# Nanobody variants against a Crocinitomicaceae aspartate kinase

Target, aspartate kinase from Crocinitomicaceae (possibly a single domain): MKSLSKLIEEVIDDTPFVRESLSEGLINTSALARKIKPELEGITKKTIKESTIVMAISRLPLSKQDSIKNKIKNIVGGIGDFVVRSNLTKYTYKNYQGISANQAVFLKKIESVNDSFYTVSRGINETTLIVNAQLSGVLEENMDKNELLSMNKNLSAITLKLPSANVQTEGVYYFILRKLAWKSISLEEVISTTNEFTIVVQSSVVSKAFEVLANLNDMNL

Starting nanobody, numbered sequentially along the chain: QVQLVESGGGLVQPGGSLRLSCAASGSIASIDLVGWYRQAPGKQRELVAHISSKGPTLYADSVKGRFTISRDNAKNTVYLQMNSLKPEDTAVYYCNEERVVEGPSGGLYLEEDTSWGQGTQVTVSS

Folding the sequences together gives this model.
């Protein structure tokens, strides 16, 4: 049986932002205790006094939340210059028989092309490719046009190079994506590698997206 | 509305350097974004680099590592330092501002009606 303190910590951490709000003094501790009391009593099969829950909340180690927030701030502060690649087109195909062979021919043909950009996301039922405009003709020649589900032109990709510490820090992508969503920036695609985070937007949105990304170091959410 | 004037273009050999200047008629400290764009003959104008009033910069992939955008608020000037120039960089270069405004619901909008200046010609030829 886990201790009551451990159970309370788990219940609080299952709810987004509660520990963070506690550390900032924004939560009525008695109200929080009343809110989680039924769940705690259901887990333990025992009646638990509200005052016991209040005391356990007041003893929570809040430095864990501050440490995670500081790590995110350091990662965001370490982002180098942003890179944009414009004039991209997104193609989505059904996963038809032979698609991999056609893709291999396409990749071979573009192997020597300078400044080429492409990404491929193969899902269960569909494959999405994003390529720069100079490659569109080669792609269309090698893929089965009858299996094309959608095509979106005039896209731009903005890439953030994240410090290597991002790999071990929870919530970095959520932080970036939340900022974009709160400012109503519509994304066509999100692409990531180990140290690169890329958003794909309509080219007309690039300046607005960059403004949001330029303010990532602003701690006021 | 701040007026922006480009200067510093010229003829240069491949591998050479140029520094473009974007002089503002007023303070650039309050301008959210200032950018350099270029247009080669028969092509659309493309974004080369942006600099935010908050400091961050954005570069087109084709110029990353060769070009550096910077701002000097005291001189109300934005610069584009262009190194390792290639024939493909040949174009008329323009600077422009973009003002970002927050709408009533909190969404961000770009203020339109930015006028393009005459630009400054950069020619890279052997």
């Amino acid at each position: 049986m886990k201790s009551l303190s451990k159970l309370i910590e788990e219940v609080i951490d299952d709810t987004p932002f509660v520990r963070e709000s506690l550390s900032e003094g924004l939560i009525n501790t008695s109200a929080l205790a009343r809110k989680i009391k039924p769940e705690l009593e259901g887990i333990t099969k025992k009646t638990i006094k509200e005052s016991t829950i209040v005391m356990a909340i007041s003893r929570l180690p809040l430095s864990k939340q501050d440490s995670i927030k500081n790590k995110i701030k350091n990662i965001v502060g370490g982002i180098g210059d942003f890179v944009v690649r414009s004039n991209l087109t997104k193609y989505t195909y059904k996963n038809y028989q032979g698609i991999s062979a056609n893709q291999a021919v396409f990749l071979k043909k573009i192997e020597s092309v300078n400044d080429s950009f492409y990404t491929v996301s193969r899902g269960i039922n569909e494959t999405t490719l994003i390529v720069n405009a100079q490659l569109s003709g080669v792609l269309e020649e090698n893929m089965d046009k009858n299996e094309l589900l959608s095509m979106n032109k005039n896209l731009s990709a903005i890439t953030l190079k994240l410090p290597s510490a991002n790999v071990q820090t929870e919530g970095v992508y959520y932080f970036i994506l939340r900022k974009l969503a709160w400012k109503s920036i519509s994304l066509e695609e999100v692409i990531s590698t180990t140290n690169e985070f890329t958003i794909v937007v309509q080219s007309s949105v690039v300046s607005k997206a960059f403004e949001v990304l330029a303010n990532l170091n602003d701690m006021n959410l | 509305q701040v007026q922006l004037v480009e200067s510093g273009g010229g003829l240069v050999q491949p591998g050479g350097s140029l520094r473009l200047s974007c002089a503002a008629s007023g303070s650039i400290a309050s301008i959210d974004l200032v950018g350099w764009y270029r247009q080669a003959p028969g092509k659309q104008r493309e974004l080369v680099a942006h600099i935010s009033s908050k400091g961050p910069t954005l570069y087109a992939d084709s110029v990353k590592g060769r070009f550096t955008i910077s701002r000097d608020n005291a001189k109300n000037t934005v610069y584009l330092q262009m190194n390792s120039l290639k024939p493909e960089d040949t174009a008329v270069y323009y600077c422009n501002e973009e003002r970002v405004v927050e709408g009533p619901s909190g969404g961000l909008y770009l203020e339109e009606d930015t006028s393009w200046g005459q630009g400054t010609q950069v020619t890279v030829s052997s």

All structures and binding changes described here were predicted by computer, and none was measured in the lab.

## Variant 1: K54→Y, Y59→H and L110→M

In the nanobody's CDR2, K54 hydrogen-bonded to target N215, while Y59 lay against target D81 and paired its backbone with target F82 and V84. In CDR3, L110 rested on target S207 and K208.

Predicted affinity was far lower than for the starting design, which remained the template. The variant could not be placed on the target with confidence. With separate parts of the interface altered together, no single mutation could be blamed.

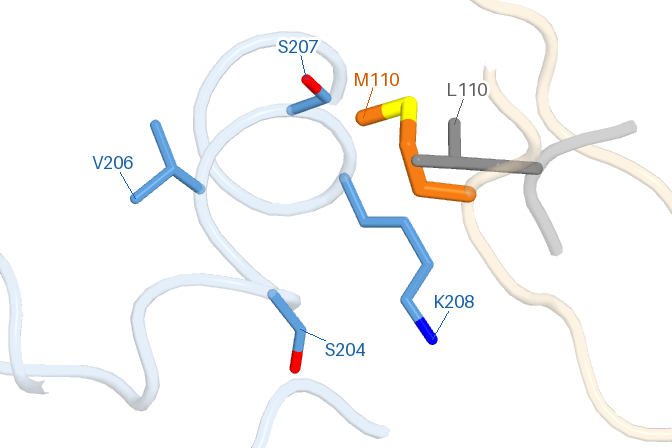
L110→M overlaid on the template's pose near target S204, V206, S207 and K208, with the old side chain in gray, the new one in orange and target residues in blue. These views use one predicted model apiece and draw its polar contacts as dashes; some don't hold up in repeat predictions, and the text doesn't count them.

## Variant 2: L108→D

CDR3 residue L108 leaned against the target's K183. The variant scored below the template and was dropped.

No reliable binding mode emerged. An aspartate might have paired with the lysine, but it also removed a nonpolar surface and brought negative charge near target E211. Either effect could have accounted for the loss.

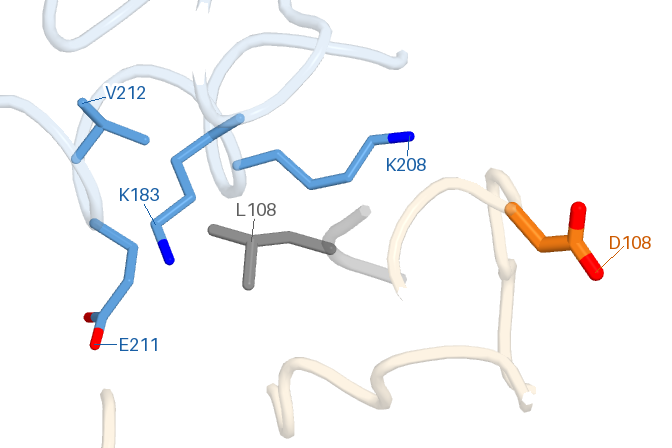
L108→D superimposed on the template's pose, with target K183, K208, E211 and V212.

## Variant 3: S52→G

The small CDR2 residue S52 sat against the ring of target F210. Removing its side chain was computed to be strongly unfavorable, and the template was kept.

The position of the nanobody became uncertain. Glycine may have left a gap beside the ring or loosened the loop that covered it.

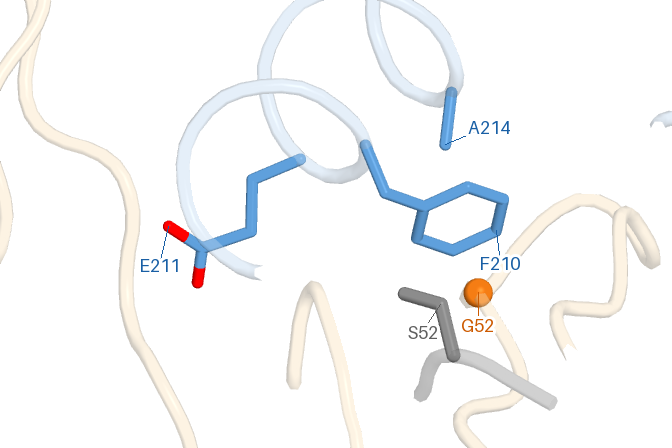
S52→G with target F210, E211 and A214.

## Variant 4: I51→L

I51, in CDR2, only grazed target F210. The leucine variant was far inferior by the score and was not retained.

It gave no dependable complex, and the slight original contact did not explain so large a loss. This nanobody position usually faces the core, so a change in branching may have disturbed the support for CDR2.

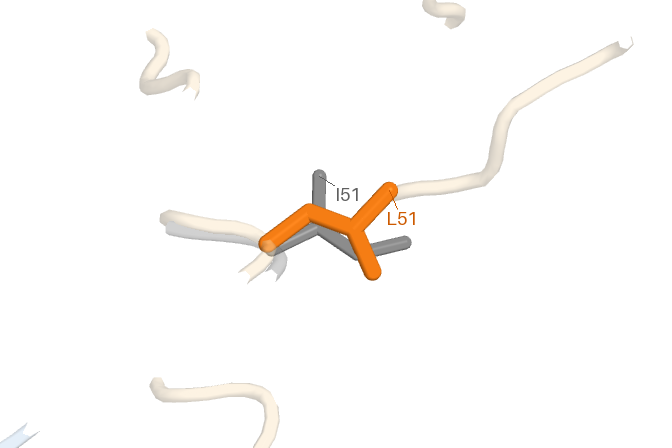
I51→L overlaid on the template's pose, with no target residue near enough to be drawn.

## Variant 5: P56→M, T57→Y and Y59→G

All three mutations fell in CDR2. P56 nestled against target F210 and A214, and T57 hydrogen-bonded to target D81. The backbones of T57 and Y59 paired with the target strand at F82 and V84, and Y59 also touched D81.

Predicted affinity was much lower, so the template stood. The docking was too uncertain to assign new contacts. Replacing a rigid proline, adding a bulky ring and introducing a flexible glycine could each have upset the strand pairing.

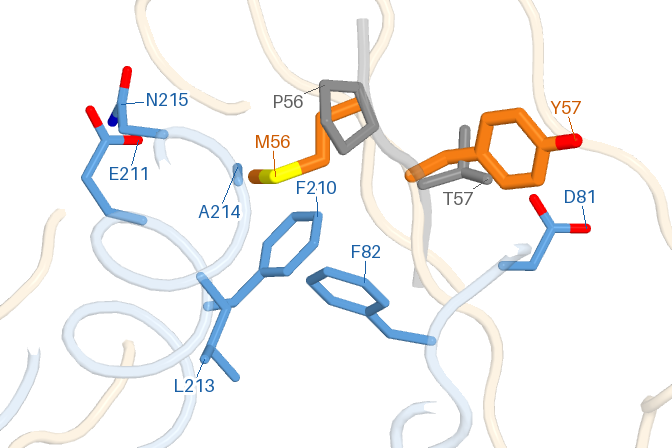
P56→M and T57→Y laid onto the template's pose, near target D81, F82, F210, A214 and N215.

## Variant 6: S52→V

This mutation put a branched, nonpolar side chain where the nanobody's serine met target F210. It scored far below the template and was discarded.

No trustworthy pose was found. Although valine often suits an aromatic neighbor, the glycine and valine results together suggested that this site depended on serine's particular size or its hydroxyl.

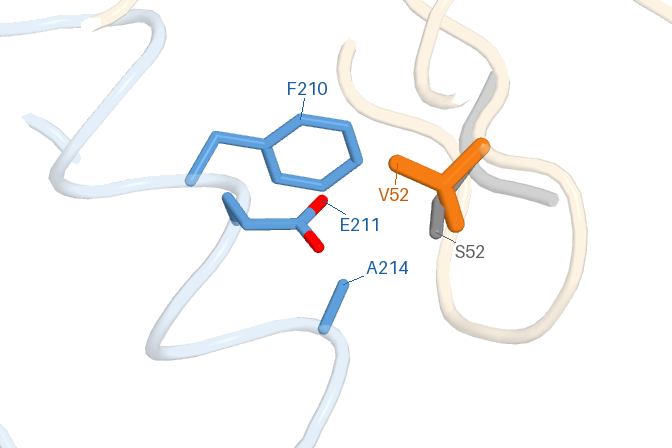
S52→V superimposed on the template's pose beside target F210, E211 and A214.

## Variant 7: L33→M, Y59→W and Y109→L

In CDR1, L33 contacted target S207 and F210. CDR2 residue Y59 lay on target D81 within the paired strand, and CDR3 residue Y109 just brushed target K208.

The combination was computed to be highly unfavorable, leaving the template unchanged. Its placement on the target was unresolved. Tryptophan may have crowded the strand edge, but Y59 was never mutated alone, and the other mutations could equally have been responsible.

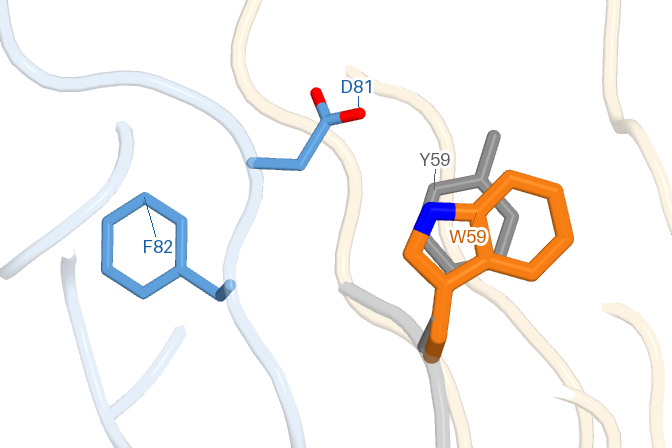
Y59→W with target D81 and F82.

## Variant 8: P56→H, Y109→D and L110→S

The nanobody's P56 covered target F210 and A214. In CDR3, Y109 made marginal contact with target K208, and L110 packed against S207 and K208.

By the score, the variant was far inferior, and it was set aside. No well-defined complex was predicted. All three replacements were more polar, so lost nonpolar packing was a plausible shared cause.

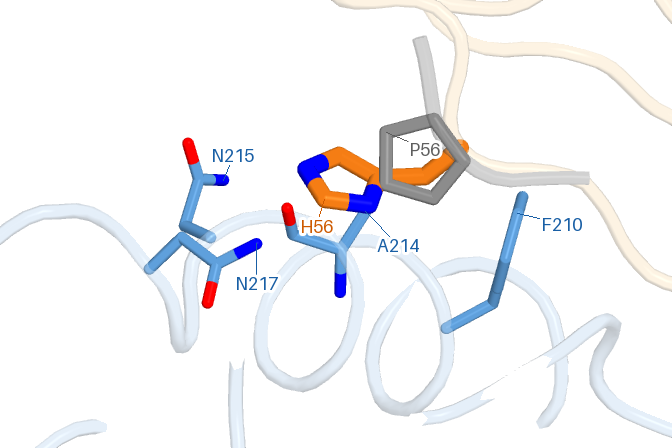
P56→H overlaid on the template's pose, with target F210, A214, N215 and N217.

## Variant 9: V100→I

CDR3 residue V100 rested against E211 on the target helix. Predicted affinity was higher with isoleucine, and this variant became the template.

I100 touched the same glutamate and gained no new partner. Its extra carbon probably fitted more closely along the aliphatic part of E211, while preserving valine's branched shape.

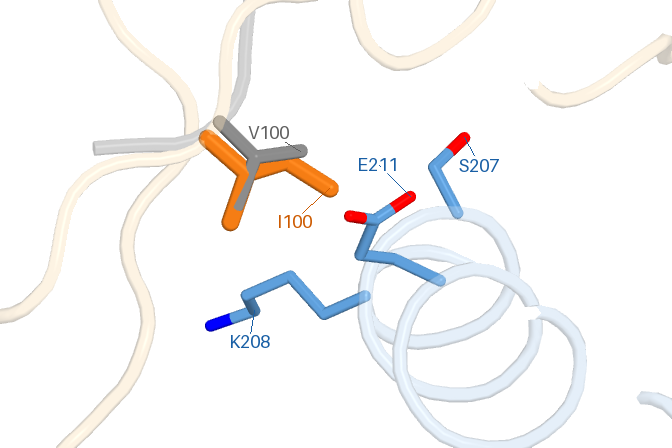
V100→I with target S207, K208 and E211.

## Variant 10: D32→P, L33→I and S105→G

In CDR1, D32 held a negative charge close to the similarly charged target E211, and L33 lay against target S207 and F210. S105, in CDR3, had no consistent contact with the target.

The variant scored above the V100→I template and replaced it, carrying all three mutations forward. P32 only skimmed target E211, whereas I33 kept the leucine's partners and added E211. G105 still made no lasting contact. Elsewhere in the nanobody, I100 reached target S207 and L108 reached target E211.

Relief of charge repulsion may have let CDR1 and CDR3 settle closer to the helix. Better packing by I33 or a change in loop shape could also have contributed, since none of the mutations was tested alone.

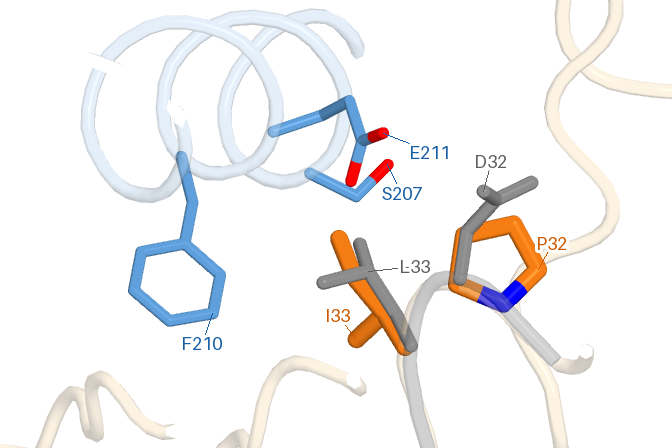
L33→I and D32→P with target S207, F210 and E211.

## Variant 11: I33→R, H50→K and T57→V

The nanobody's I33 and H50 both packed against target S207 and F210, with I33 also touching E211. T57 hydrogen-bonded to target D81 and paired its backbone with F82.

Predicted affinity was far lower, and the mutations were not kept. The model did not settle on a credible pose. Long, positively charged side chains probably fitted poorly around the phenylalanine, and valine lacked threonine's hydroxyl, but these effects could not be separated.

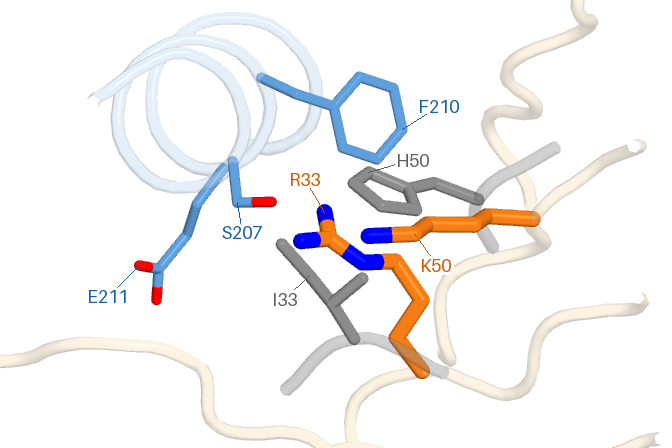
I33→R and H50→K with target S207, F210 and E211.

## Variant 12: S52→T

Threonine retained the hydroxyl of the nanobody's S52, which adjoined target F210, and added a methyl group. The change was computed to be strongly unfavorable, so the template stayed.

T52 still touched target F210, but the nanobody's P56 lost its contact with that ring. The extra methyl may have pushed the loop out of position. As with valine, a hydroxyl-sized space seemed to leave little room for branching.

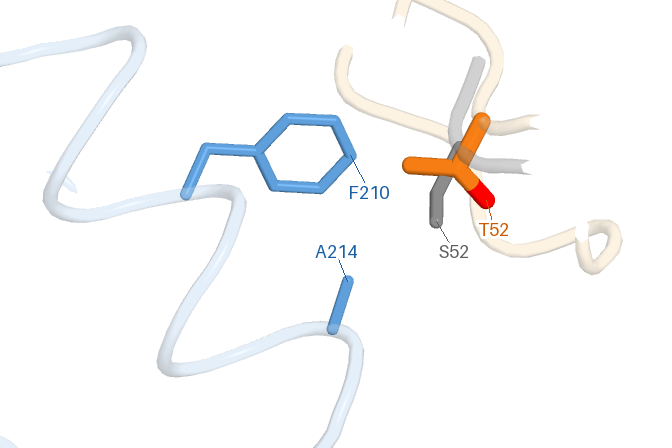
S52→T with target F210 and A214.

## Variant 13: P56→G

P56 in CDR2 fitted against target F210 and A214. Glycine scored far below the template and was not adopted.

The binding orientation was left in doubt. This single mutation showed that losing the proline was enough for a large predicted penalty, probably because its ring both packed on the helix and stiffened the loop. That reading also fitted the earlier methionine and histidine variants, although those carried other mutations.

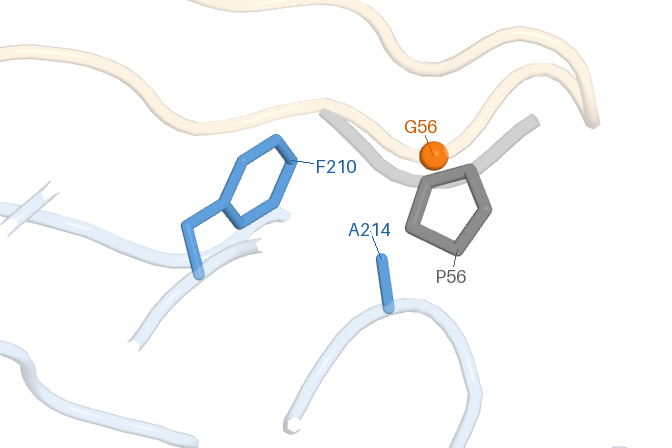
P56→G laid onto the template's pose beside target F210 and A214.

## Variant 14: S52→D

Here an acidic side chain replaced the nanobody serine next to target F210. Predicted affinity was much lower, and the template was retained.

No convincing arrangement of the complex was obtained. Aspartate brought extra bulk and a charge to an aromatic surface near target E211. Together with glycine, valine and threonine, it pointed to a closely fitted site that tolerated neither removal nor enlargement of the side chain.

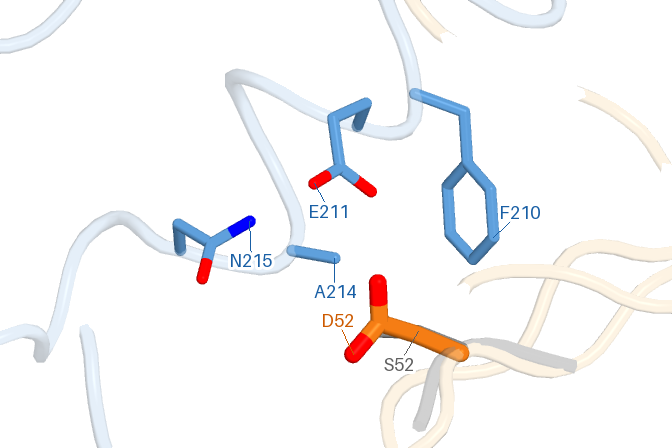
S52→D superimposed on the template's pose, with target F210, E211, A214 and N215.

## The final design

The best design was variant 10, which carried D32→P, L33→I, V100→I and S105→G. Its predicted affinity was far higher than that of the starting nanobody, and its interface was modelled with moderate confidence.

Final sequence: QVQLVESGGGLVQPGGSLRLSCAASGSIASIPIVGWYRQAPGKQRELVAHISSKGPTLYADSVKGRFTISRDNAKNTVYLQMNSLKPEDTAVYYCNEERIVEGPGGGLYLEEDTSWGQGTQVTVSS

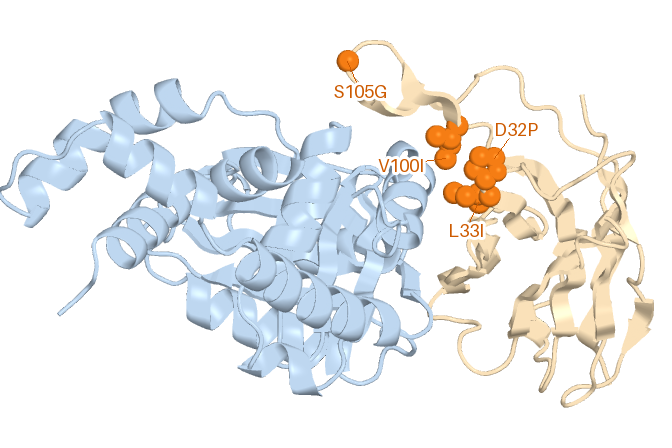
The whole final complex, with the target in pale blue, the nanobody in pale orange and side chains that differ from the start as orange spheres.

## What the predictions favored on this target

The predictions favored a close, largely uncharged fit around target F210, supplied by nanobody I33, H50, S52, P56 and L58. The clearest preferences were for the small serine at 52 and the rigid proline at 56. The neighboring I51 also mattered, despite its minimal contact.

The target's D81–R85 segment served as a second anchor. Nanobody T57, Y59 and D61 paired with its backbone, while framework residues D61 and K64 formed salt bridges with target R85 and D81, respectively. Further salt bridges joined nanobody E102 to target K183 and nanobody K54 to target D218, and nanobody E98 hydrogen-bonded to target S207. None of these positions was tested alone, so the case for keeping them rested mainly on the modelled structure.

The predicted gains came around target S207, K208 and E211, where the best design placed aliphatic side chains at nanobody positions 33, 100, 108 and 110. The predictions argued against acidic residues near target E211, probably against long basic residues beside target F210, and against reshaping CDR2, since every variant that altered it scored far below its template.